# Antibody recognition of a biotin carboxyl carrier protein

The target is the biotin carboxyl carrier protein of acetyl-CoA carboxylase, or possibly one domain of it. Its site spans strands and loops, with acidic side chains lying among prolines and small nonpolar residues.

Target sequence: MPRHEVVSPIPGVFYRRPDPDSPAFAEDGSTVTDDQTVGLVEVMKSFHQIQAGASGTLVEFLVGDEDEVDAGQPVAVVEIG

Starting antibody Fv: VH: QVQLQQSDAELVKPGASVKISCKASGYTFTSRYMHWAKQKPEQGLEWIGYILPKKDYIKYNEKFKGKATLTADKSSSTAYMQLNSLTSEDSAVYFCKRGFNGHWGQGTTLTVSS VL: DIQMTQSPASLSVSVGETVTITCRASENIGNFFAWYQQKQGKSPQLLVYAASILADGVPSRFSGSGSGTQYSLKINSLQSEDFGSYYCQHNYPTTFTFGGGTRLEIK

Computed backbone of the complex, before any changes:
């Protein structure tokens, strides 16, 4: 089955939710669309939305809230359709 | 402060296996990707694969599937790469590297000789 | 697999000159692109990531540019410590391919 790695385009601090009191953008095992936000990366107090980039099943997140990520780093896996 | 300390050079015979280690310090070992790369003398670099120890998430360059096996020991903060069925084409310097834009180990020279 | 074609293979230049090294990707790789420097007998060191962002501690005489399939590393006013090998790399997570390298030698 084809797999798509969701990557961070920039280095920064990763978050699964828009703020500490909100639910996650997406849960492991949920269906996602290619333009759906699944996380955020914070750089210099600015946030960049991370979209799924493919439609299918979000199998798992590889990182959690407040984890540091590098540019090009996989943060989640989507199994395409 | 970040240090990646690789095991010593190896001289081995064709057909054997070898296990190269990369001991990490100065950061949270389990939360960062560890990459491996191969460099033959006077040649370019080839990416072998990576492992994320926290998730045991592993990806290989297709060229190295079956040749290389990546593992990690979280308790000792050490990543390993095993190379199987060695031939002279496996003679190279092998590097570990933390993350996509991180530090490199000093390299481990592998010589495969009859 | 994405192929990275790097040119030139070698350059012989003098201190103080400006050099440009180029790299072509076989597919659009956006900003998933980096430059490395490797001095003889040493491990590679990151120079540029995300195509144009200088790594910490890299002198401002280095600059990266490009997008899509065409990328360049420029070194203004070459210094004696800049001699060595240079490699481009795409860092898209499915495959990671290095260019063939450019050996920069003193004339």
């Amino acid at each position: 089955m084809p797999r798509h790695e969701v990557v961070s385009p920039i280095p920064g601090v990763f978050y699964r939710r828009p703020d500490p009191d909100s639910p996650a953008f997406a849960e492991d095992g949920s269906t996602v669309t290619d333009d759906q936000t699944v996380g955020l990366v914070e750089v210099m107090k600015s946030f960049h939305q991370i979209q799924a980039g493919a439609s299918g099943t979000l199998v798992e997140f590889l990182v959690g809230d407040e984890d540091e990520v590098d540019a090009g780093q996989p943060v989640a896996v989507v199994e395409i359709g | 402060q970040v240090q990646l300390q690789q095991s010593d050079a190896e001289l081995v015979k064709p057909g054997a296996s070898v296990k190269i280690s990369c001991k990490a310090s100065g950061y949270t070992f389990t939360s960062r990707y560890m990459h491996w790369a191969k460099q033959k003398p006077e040649q370019g670099l080839e990416w072998i694969g990576y492992i994320l120890p926290k998730k045991d998430y592993i990806k290989y360059n297709e060229k190295f599937k079956g040749k290389a096996t990546l593992t990690a020991d979280k308790s000792s903060s050490t990543a390993y790469m095993q190379l199987n069925s060695l031939t002279s084409e496996d003679s190279a310097v092998y590097f570990c590297k933390r993350g996509f834009n991180g530090h490199w180990g000093q390299g481990t020279t592998l010589t495969v000789s009859s | 697999d994405i192929q990275m074609t790097q040119s030139p293979a070698s350059l012989s230049v003098s201190v103080g000159e400006t050099v440009t090294i180029t790299c072509r990707a076989s597919e659009n790789i956006g900003n998933f692109f980096a430059w490395y420097q490797q001095k003889q007998g040493k491990s590679p060191q990151l120079l540029v990531y995300a195509a144009s962002i200088l790594a910490d501690g890299v002198p401002s005489r280095f600059s990266g540019s490009g997008s899509g399939t065409q990328y360049s590393l420029k070194i203004n006013s070459l210094q004696s410590e800049d001699f060595g090998s240079y490699y481009c790399q795409h860092n898209y997570p499915t495959t990671f391919t290095f260019g063939g390298g450019t050996r920069l030698e003193i004339k």

The structures and binding effects described here are model predictions, not experimental findings. Binder residues are marked HC (heavy chain) or LC (light chain), and unmarked residues belong to the target. Numbering is sequential along each chain.

At the start, HC CDR-H1 and CDR-H2 reach the acids Glu5, Asp67, Glu68 and Asp70 and cover Leu62 and Val77. HC Phe100 in CDR-H3 lies along the loop from Asp70 to Pro74, while the light chain meets Val7, Pro9, Pro11 and Gly72.

## The surfaces around Pro74 and Pro9

The predicted affinity of the HC R32Y/Y33R/G99A and LC F32I candidate, set against the starting design, comes out far behind. No reliable pose emerges, so only the old contacts offer clues. HC Arg32 forms salt bridges with Glu68 and Asp70, HC Tyr33 rests on Gln73 and Pro74, and LC Phe32 covers Val7, Pro9 and Gly72. HC Gly99 only grazes Asp70. Shifting the positive charge from the acids toward a proline may be costly, but the edits cannot be separated.

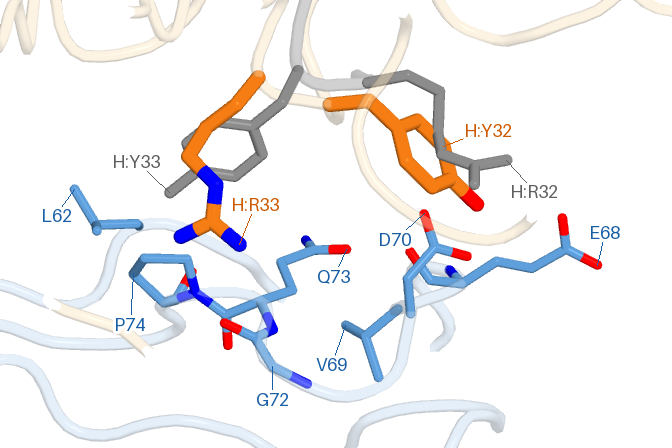
HC Y33R/R32Y laid onto the earlier pose near Glu68, Asp70, Gln73 and Pro74, with old side chains gray, new ones orange and target residues blue. Dashes in these pictures mark polar contacts in a single prediction; the text counts only contacts that most of the models share.

For HC Y33Q, the predicted call is no real difference. Glutamine still lies against Gln73 but gives up the tyrosine's packing on Pro74 and its hydrogen bond to that residue's backbone. HC Phe100 also loses contacts, while HC Ser31 gains some with Asp67 and Gln73, and HC Arg32 packs against Glu68. These changes may cancel, suggesting that tyrosine is dispensable here. The starting design stays.

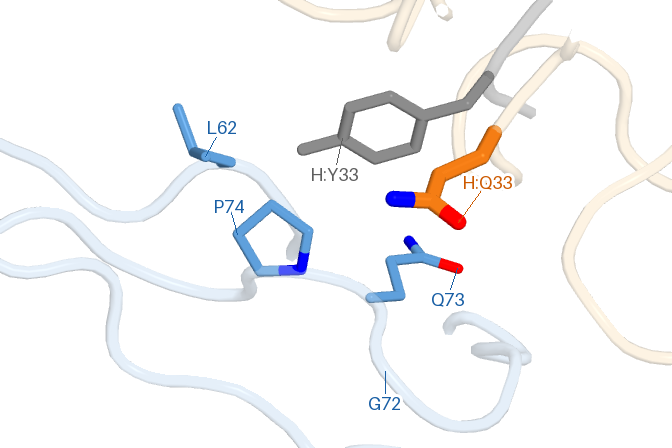
HC Y33Q beside Gly72, Gln73 and Pro74.

With HC Y33R/Y57T/N101T and LC F32Y included, the binder is expected to fall far short of the starting design. The model cannot place it with confidence. Arginine again replaces the ring over Pro74, and threonine is probably too short to copy HC Tyr57, which hydrogen-bonds to Glu5 and packs against Glu5, Leu62 and Val77. The other edits alter a faint contact with Asp70 and Ala71 and add a hydroxyl near Pro9. Any could contribute.

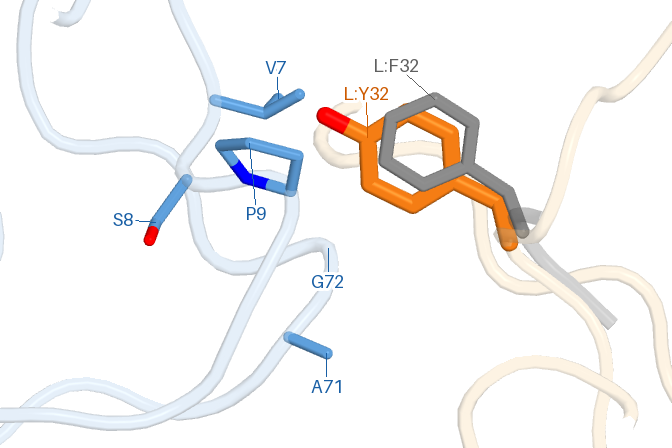
LC F32Y laid onto the earlier pose near Val7, Pro9 and Gly72.

Computed binding strength for the HC Y33F and LC F32L candidate seems higher than for the starting design. HC Phe33 keeps the ring against Gln73 and Pro74, without the backbone hydrogen bond. LC Leu32 retains Pro9 and Gly72 and exchanges Val7 for Ala71. Nonpolar side chains plausibly suit both surfaces, though neither edit can be credited alone. Both carry forward into the best design so far.

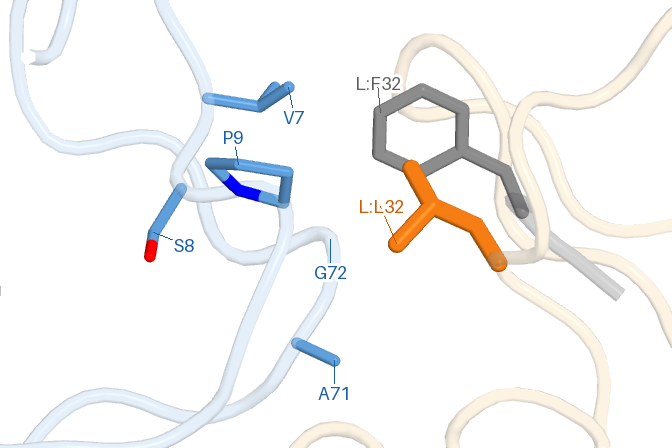
LC F32L among Val7, Pro9, Ala71 and Gly72.

## The Leu62 patch and the acidic edge

With HC Y57N and LC Y49W, predicted affinity for the target drops sharply below that of the best design so far. No dependable pose is found. Asparagine can form hydrogen bonds, but lacks the broad face that HC Tyr57 lays over Leu62 and Val77. Tryptophan enlarges the LC framework residue resting on Pro11. Lost packing, crowding or both could be responsible.

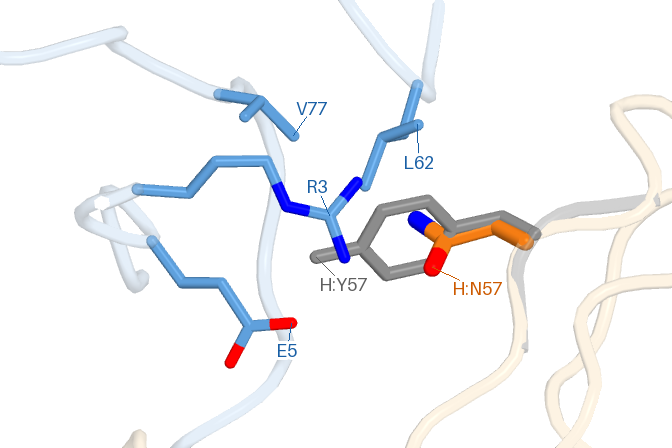
HC Y57N laid onto the earlier pose near Glu5, Leu62 and Val77.

The modelled affinity of the HC R32I/L52F/K54Y and LC L32N candidate comes out well behind the best design so far. Its placement is again uncertain. The edits remove the charges that pair HC Arg32 with Asp70 and HC Lys54 with Asp67, add bulk against Leu62, and put a polar amide where leucine covers Pro9, Ala71 and Gly72. Losing positive charge against so acidic a surface is one likely cause.

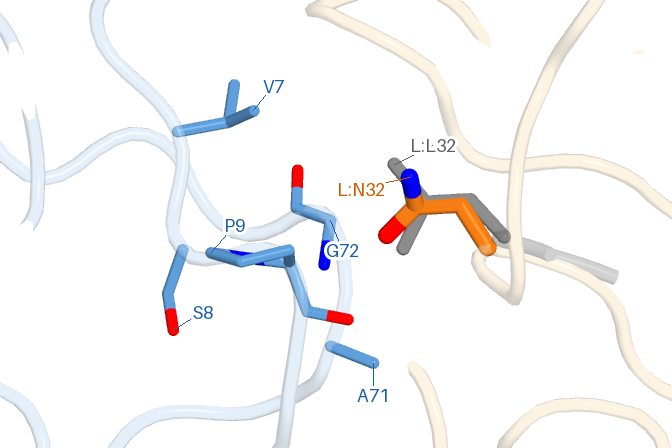
LC L32N laid onto the earlier pose near Pro9, Ala71 and Gly72.

For HC S31K, the predicted call is better than the best design so far. The serine in CDR-H1 has no lasting contact with the target, whereas the longer, positively charged lysine forms a salt bridge with Asp67. Because the edit stands alone, the gain belongs to it, and the new charge pair is the natural explanation. HC Lys31 carries forward.

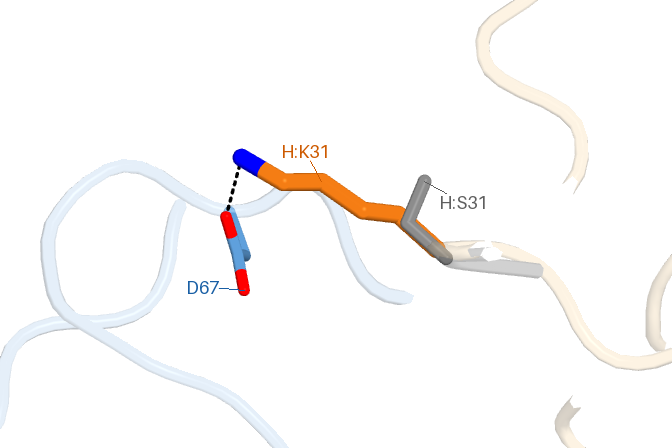
HC S31K beside Asp67.

## Around the Ala71 backbone

Once HC T30I/N101Q is included, the binder is predicted to outbind the best design so far. HC Asn101 in CDR-H3 only brushes Asp70 and Ala71. Glutamine, one methylene longer, brings its amide within hydrogen-bonding reach of the Ala71 backbone. HC position 30 makes no steady contact before or after, so the new bond is the likelier explanation, although an indirect effect of isoleucine remains possible. Both edits are kept.

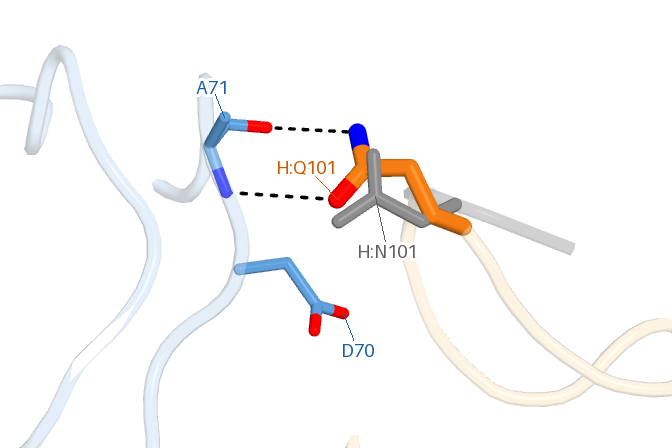
HC N101Q beside Asp70 and Ala71.

Modelled binding strength for the HC Q101N and LC L32Y/N91Q/T94I candidate seems much lower than for the best design so far. Shortening HC Gln101 and lengthening LC Asn91 each remove a hydrogen bond to the Ala71 backbone. LC Tyr32 packs on Val7, Pro9 and Gly72 but leaves Ala71, and LC Ile94 loses the threonine's contact with Glu5. The retreat from Ala71 may matter most, since amides need the right reach to bond to a backbone.

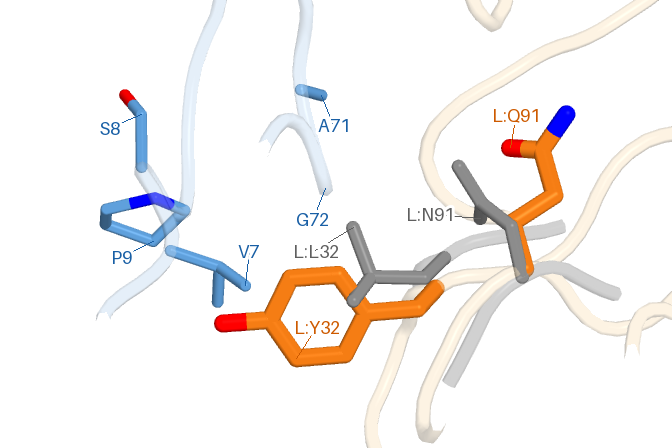
LC L32Y/N91Q near Val7, Pro9, Ala71 and Gly72.

With HC Y57H/Q101L and LC Y49V/T94D, affinity is expected to fall steeply relative to the best design so far. The model settles on no trustworthy pose. Histidine offers a smaller, more polar ring to Leu62 and Val77, and leucine has no amide for the Ala71 backbone. Aspartate at LC position 94 could repel Glu5, while valine replaces a tyrosine that now only skims Pro11. Their separate effects are unknown.

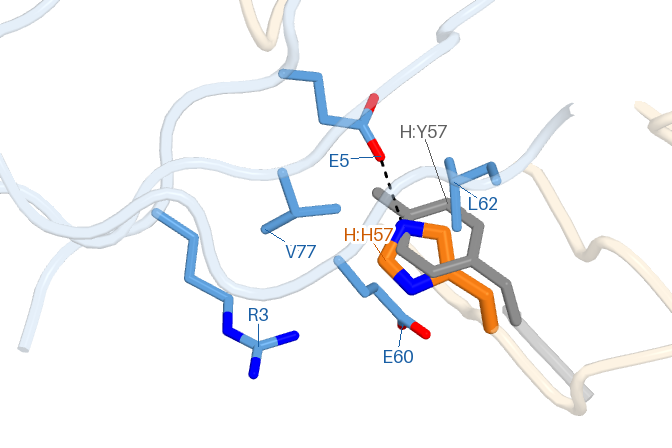
HC Y57H near Glu5, Leu62 and Val77.

## From Glu5 to Asp70 and Ala71

Set against the best design so far, the predicted affinity of the HC R32L/Y50K candidate comes out far behind. Leucine forfeits the arginine's salt bridges to Glu68 and Asp70. Lysine might seem a good partner for Glu5, yet it makes no stable contact where HC Tyr50 had a hydrogen bond. The pose shifts, separating HC Leu52 from Leu62 and costing HC Tyr57 its packing and HC Lys59 its salt bridge with Glu5. Positive charge apparently needs suitable geometry to help.

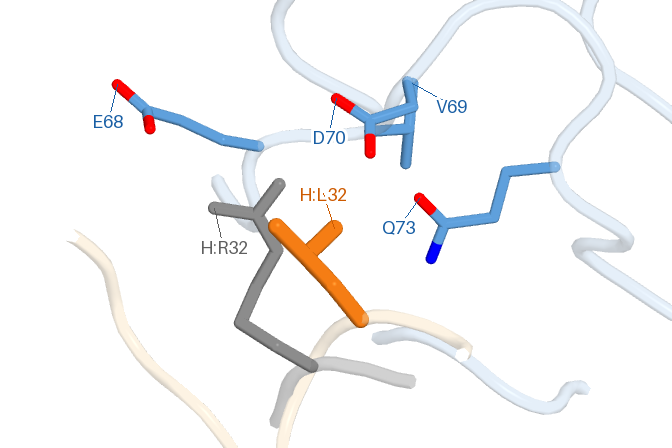
HC R32L near Glu68, Asp70 and Gln73.

For HC K31N/Q101Y, the predicted call is much worse than the best design so far. Neutral HC Asn31 hardly reaches Asp67, so the salt bridge disappears. HC Tyr101 leans on Ala71 without the glutamine's hydrogen bond, and HC Tyr57 stops packing against Glu5. The added ring seemingly cannot make up for the polar contacts lost.

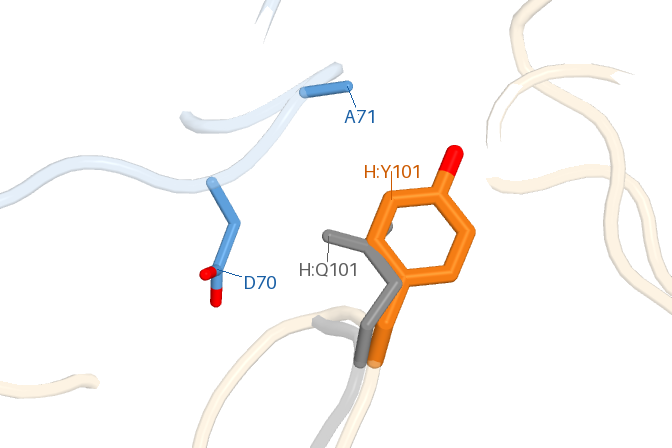
HC Q101Y beside Asp70 and Ala71.

As long as LC N91L is included, the binder is expected to underperform the best design so far. The asparagine in CDR-L3 hydrogen-bonds to the Ala71 backbone. Leucine is similar in size but nonpolar, and merely grazes Gly72, while HC Tyr57 again loses its packing on Glu5. This single edit suggests that a small polar side chain suits the position, and LC Asn91 stays.

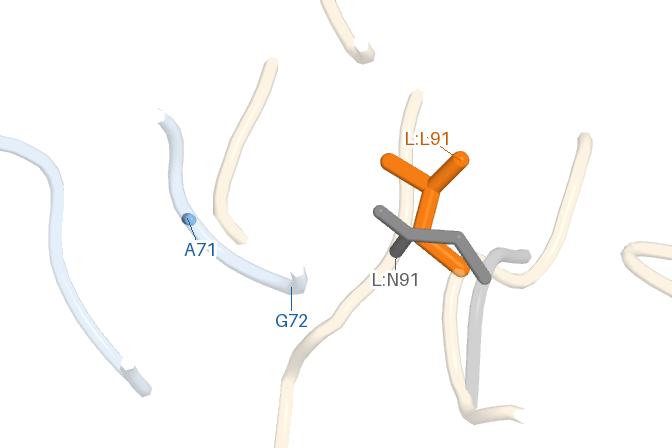
LC N91L beside Ala71 and Gly72.

Computed binding strength for the HC R32K and LC F33L/T94G/F96Y candidate seems higher than for the best design so far. HC Lys32 keeps the salt bridge to Asp70 but not to Glu68. LC position 33 still makes no steady contact, LC Gly94 leaves Glu5, and LC Tyr96 barely reaches it. HC Tyr57 loses packing on Glu5, HC Phe100 leaves Gly72, and LC Asn91 loses its bond to Ala71, which is evidently not indispensable. The contacts do not explain the gain. All the edits carry forward.

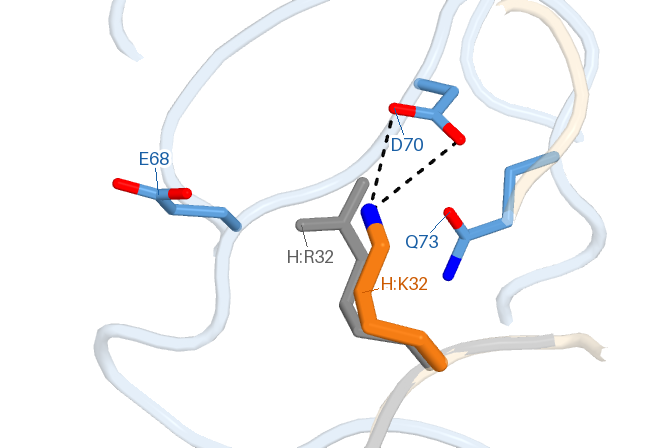
HC R32K near Glu68, Asp70 and Gln73.

## Asp67 and the loop facing CDR-H3

With HC K54S/Q101W, predicted affinity falls far below that of the best design so far. Serine, short and uncharged, abandons the salt bridge from HC Lys54 to Asp67. Tryptophan preserves the hydrogen bond and packing at Ala71 and adds packing on Asp70. The missing charge pair is the more visible explanation, though a penalty for the bulky indole cannot be excluded.

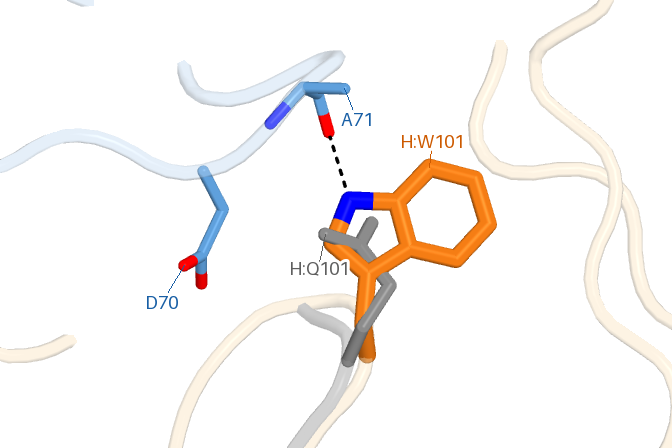
HC Q101W beside Asp70 and Ala71.

The modelled affinity of the HC F100L and LC P93Y candidate comes out behind the best design so far. HC Leu100 retains the backbone hydrogen bond to Asp70 and packing on Asp70 and Gln73, but trades Pro74 for Gly72. LC Tyr93 touches Val7, as the proline did. Elsewhere, HC Lys32 gains a hydrogen bond to the Glu68 backbone and HC Tyr50 reaches Pro74. Losing the ring over Pro74, or the proline's restraint on CDR-L3, may outweigh these additions. Neither edit is kept.

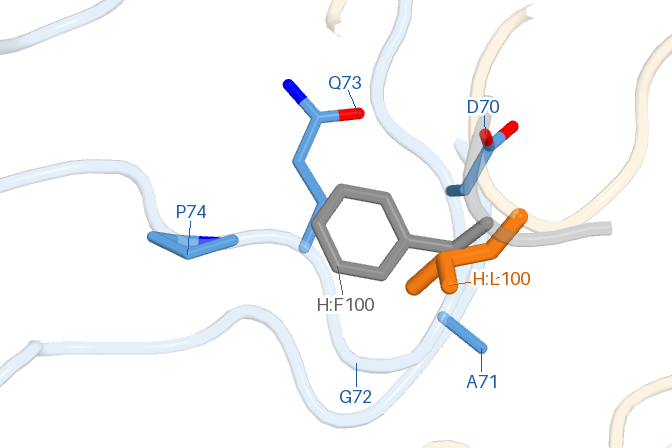
HC F100L along Asp70, Gly72, Gln73 and Pro74.

## What this target wants

The best design overall carries HC T30I/S31K/R32K/Y33F/N101Q and LC F32L/F33L/T94G/F96Y. It is predicted to bind far better than the starting design, with a confidently modelled interface.

Final sequence: VH: QVQLQQSDAELVKPGASVKISCKASGYTFIKKFMHWAKQKPEQGLEWIGYILPKKDYIKYNEKFKGKATLTADKSSSTAYMQLNSLTSEDSAVYFCKRGFQGHWGQGTTLTVSS VL: DIQMTQSPASLSVSVGETVTITCRASENIGNLLAWYQQKQGKSPQLLVYAASILADGVPSRFSGSGSGTQYSLKINSLQSEDFGSYYCQHNYPGTYTFGGGTRLEIK

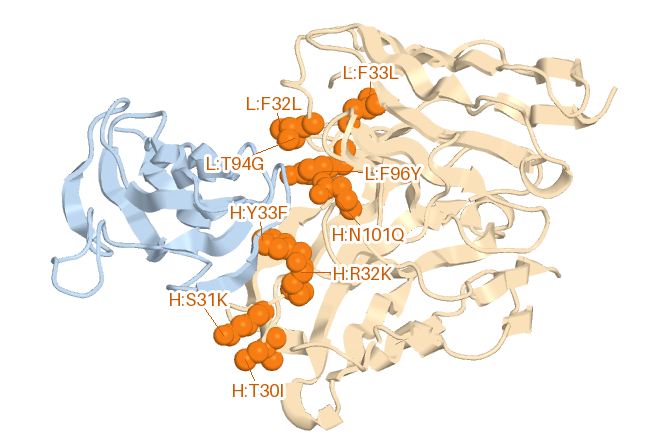
The final complex, with the target pale blue, the binder pale orange and side chains that differ from the start as orange spheres.

The predictions favor well-placed positive charges along the acidic edge: lysines at HC 31 and 54 for Asp67, lysine or arginine at HC 32 for Asp70, and HC Lys59 for Glu5. They also favor keeping HC Tyr50 and Tyr57 as hydrogen-bond partners for Glu5, with HC Tyr57, Leu52 and Lys55 covering the Leu62 patch.

Over Gln73 and Pro74, the preferred design places phenylalanines at HC 33 and 100, although position 33 tolerates tyrosine or glutamine. Around Ala71, the predictions favor glutamine at HC 101, asparagine at LC 91 and a nonpolar leucine at LC 32, which also covers Pro9. LC Tyr49 and Pro93 complete the interface at Pro11 and Val7.

The changes to avoid, on these predictions, are removing the charge at HC 31, 32 or 54, replacing HC Tyr57 with smaller polar residues, putting arginine at HC 33, and putting leucine at LC 91. Only the last is tested alone, so the others remain inferences from combined edits.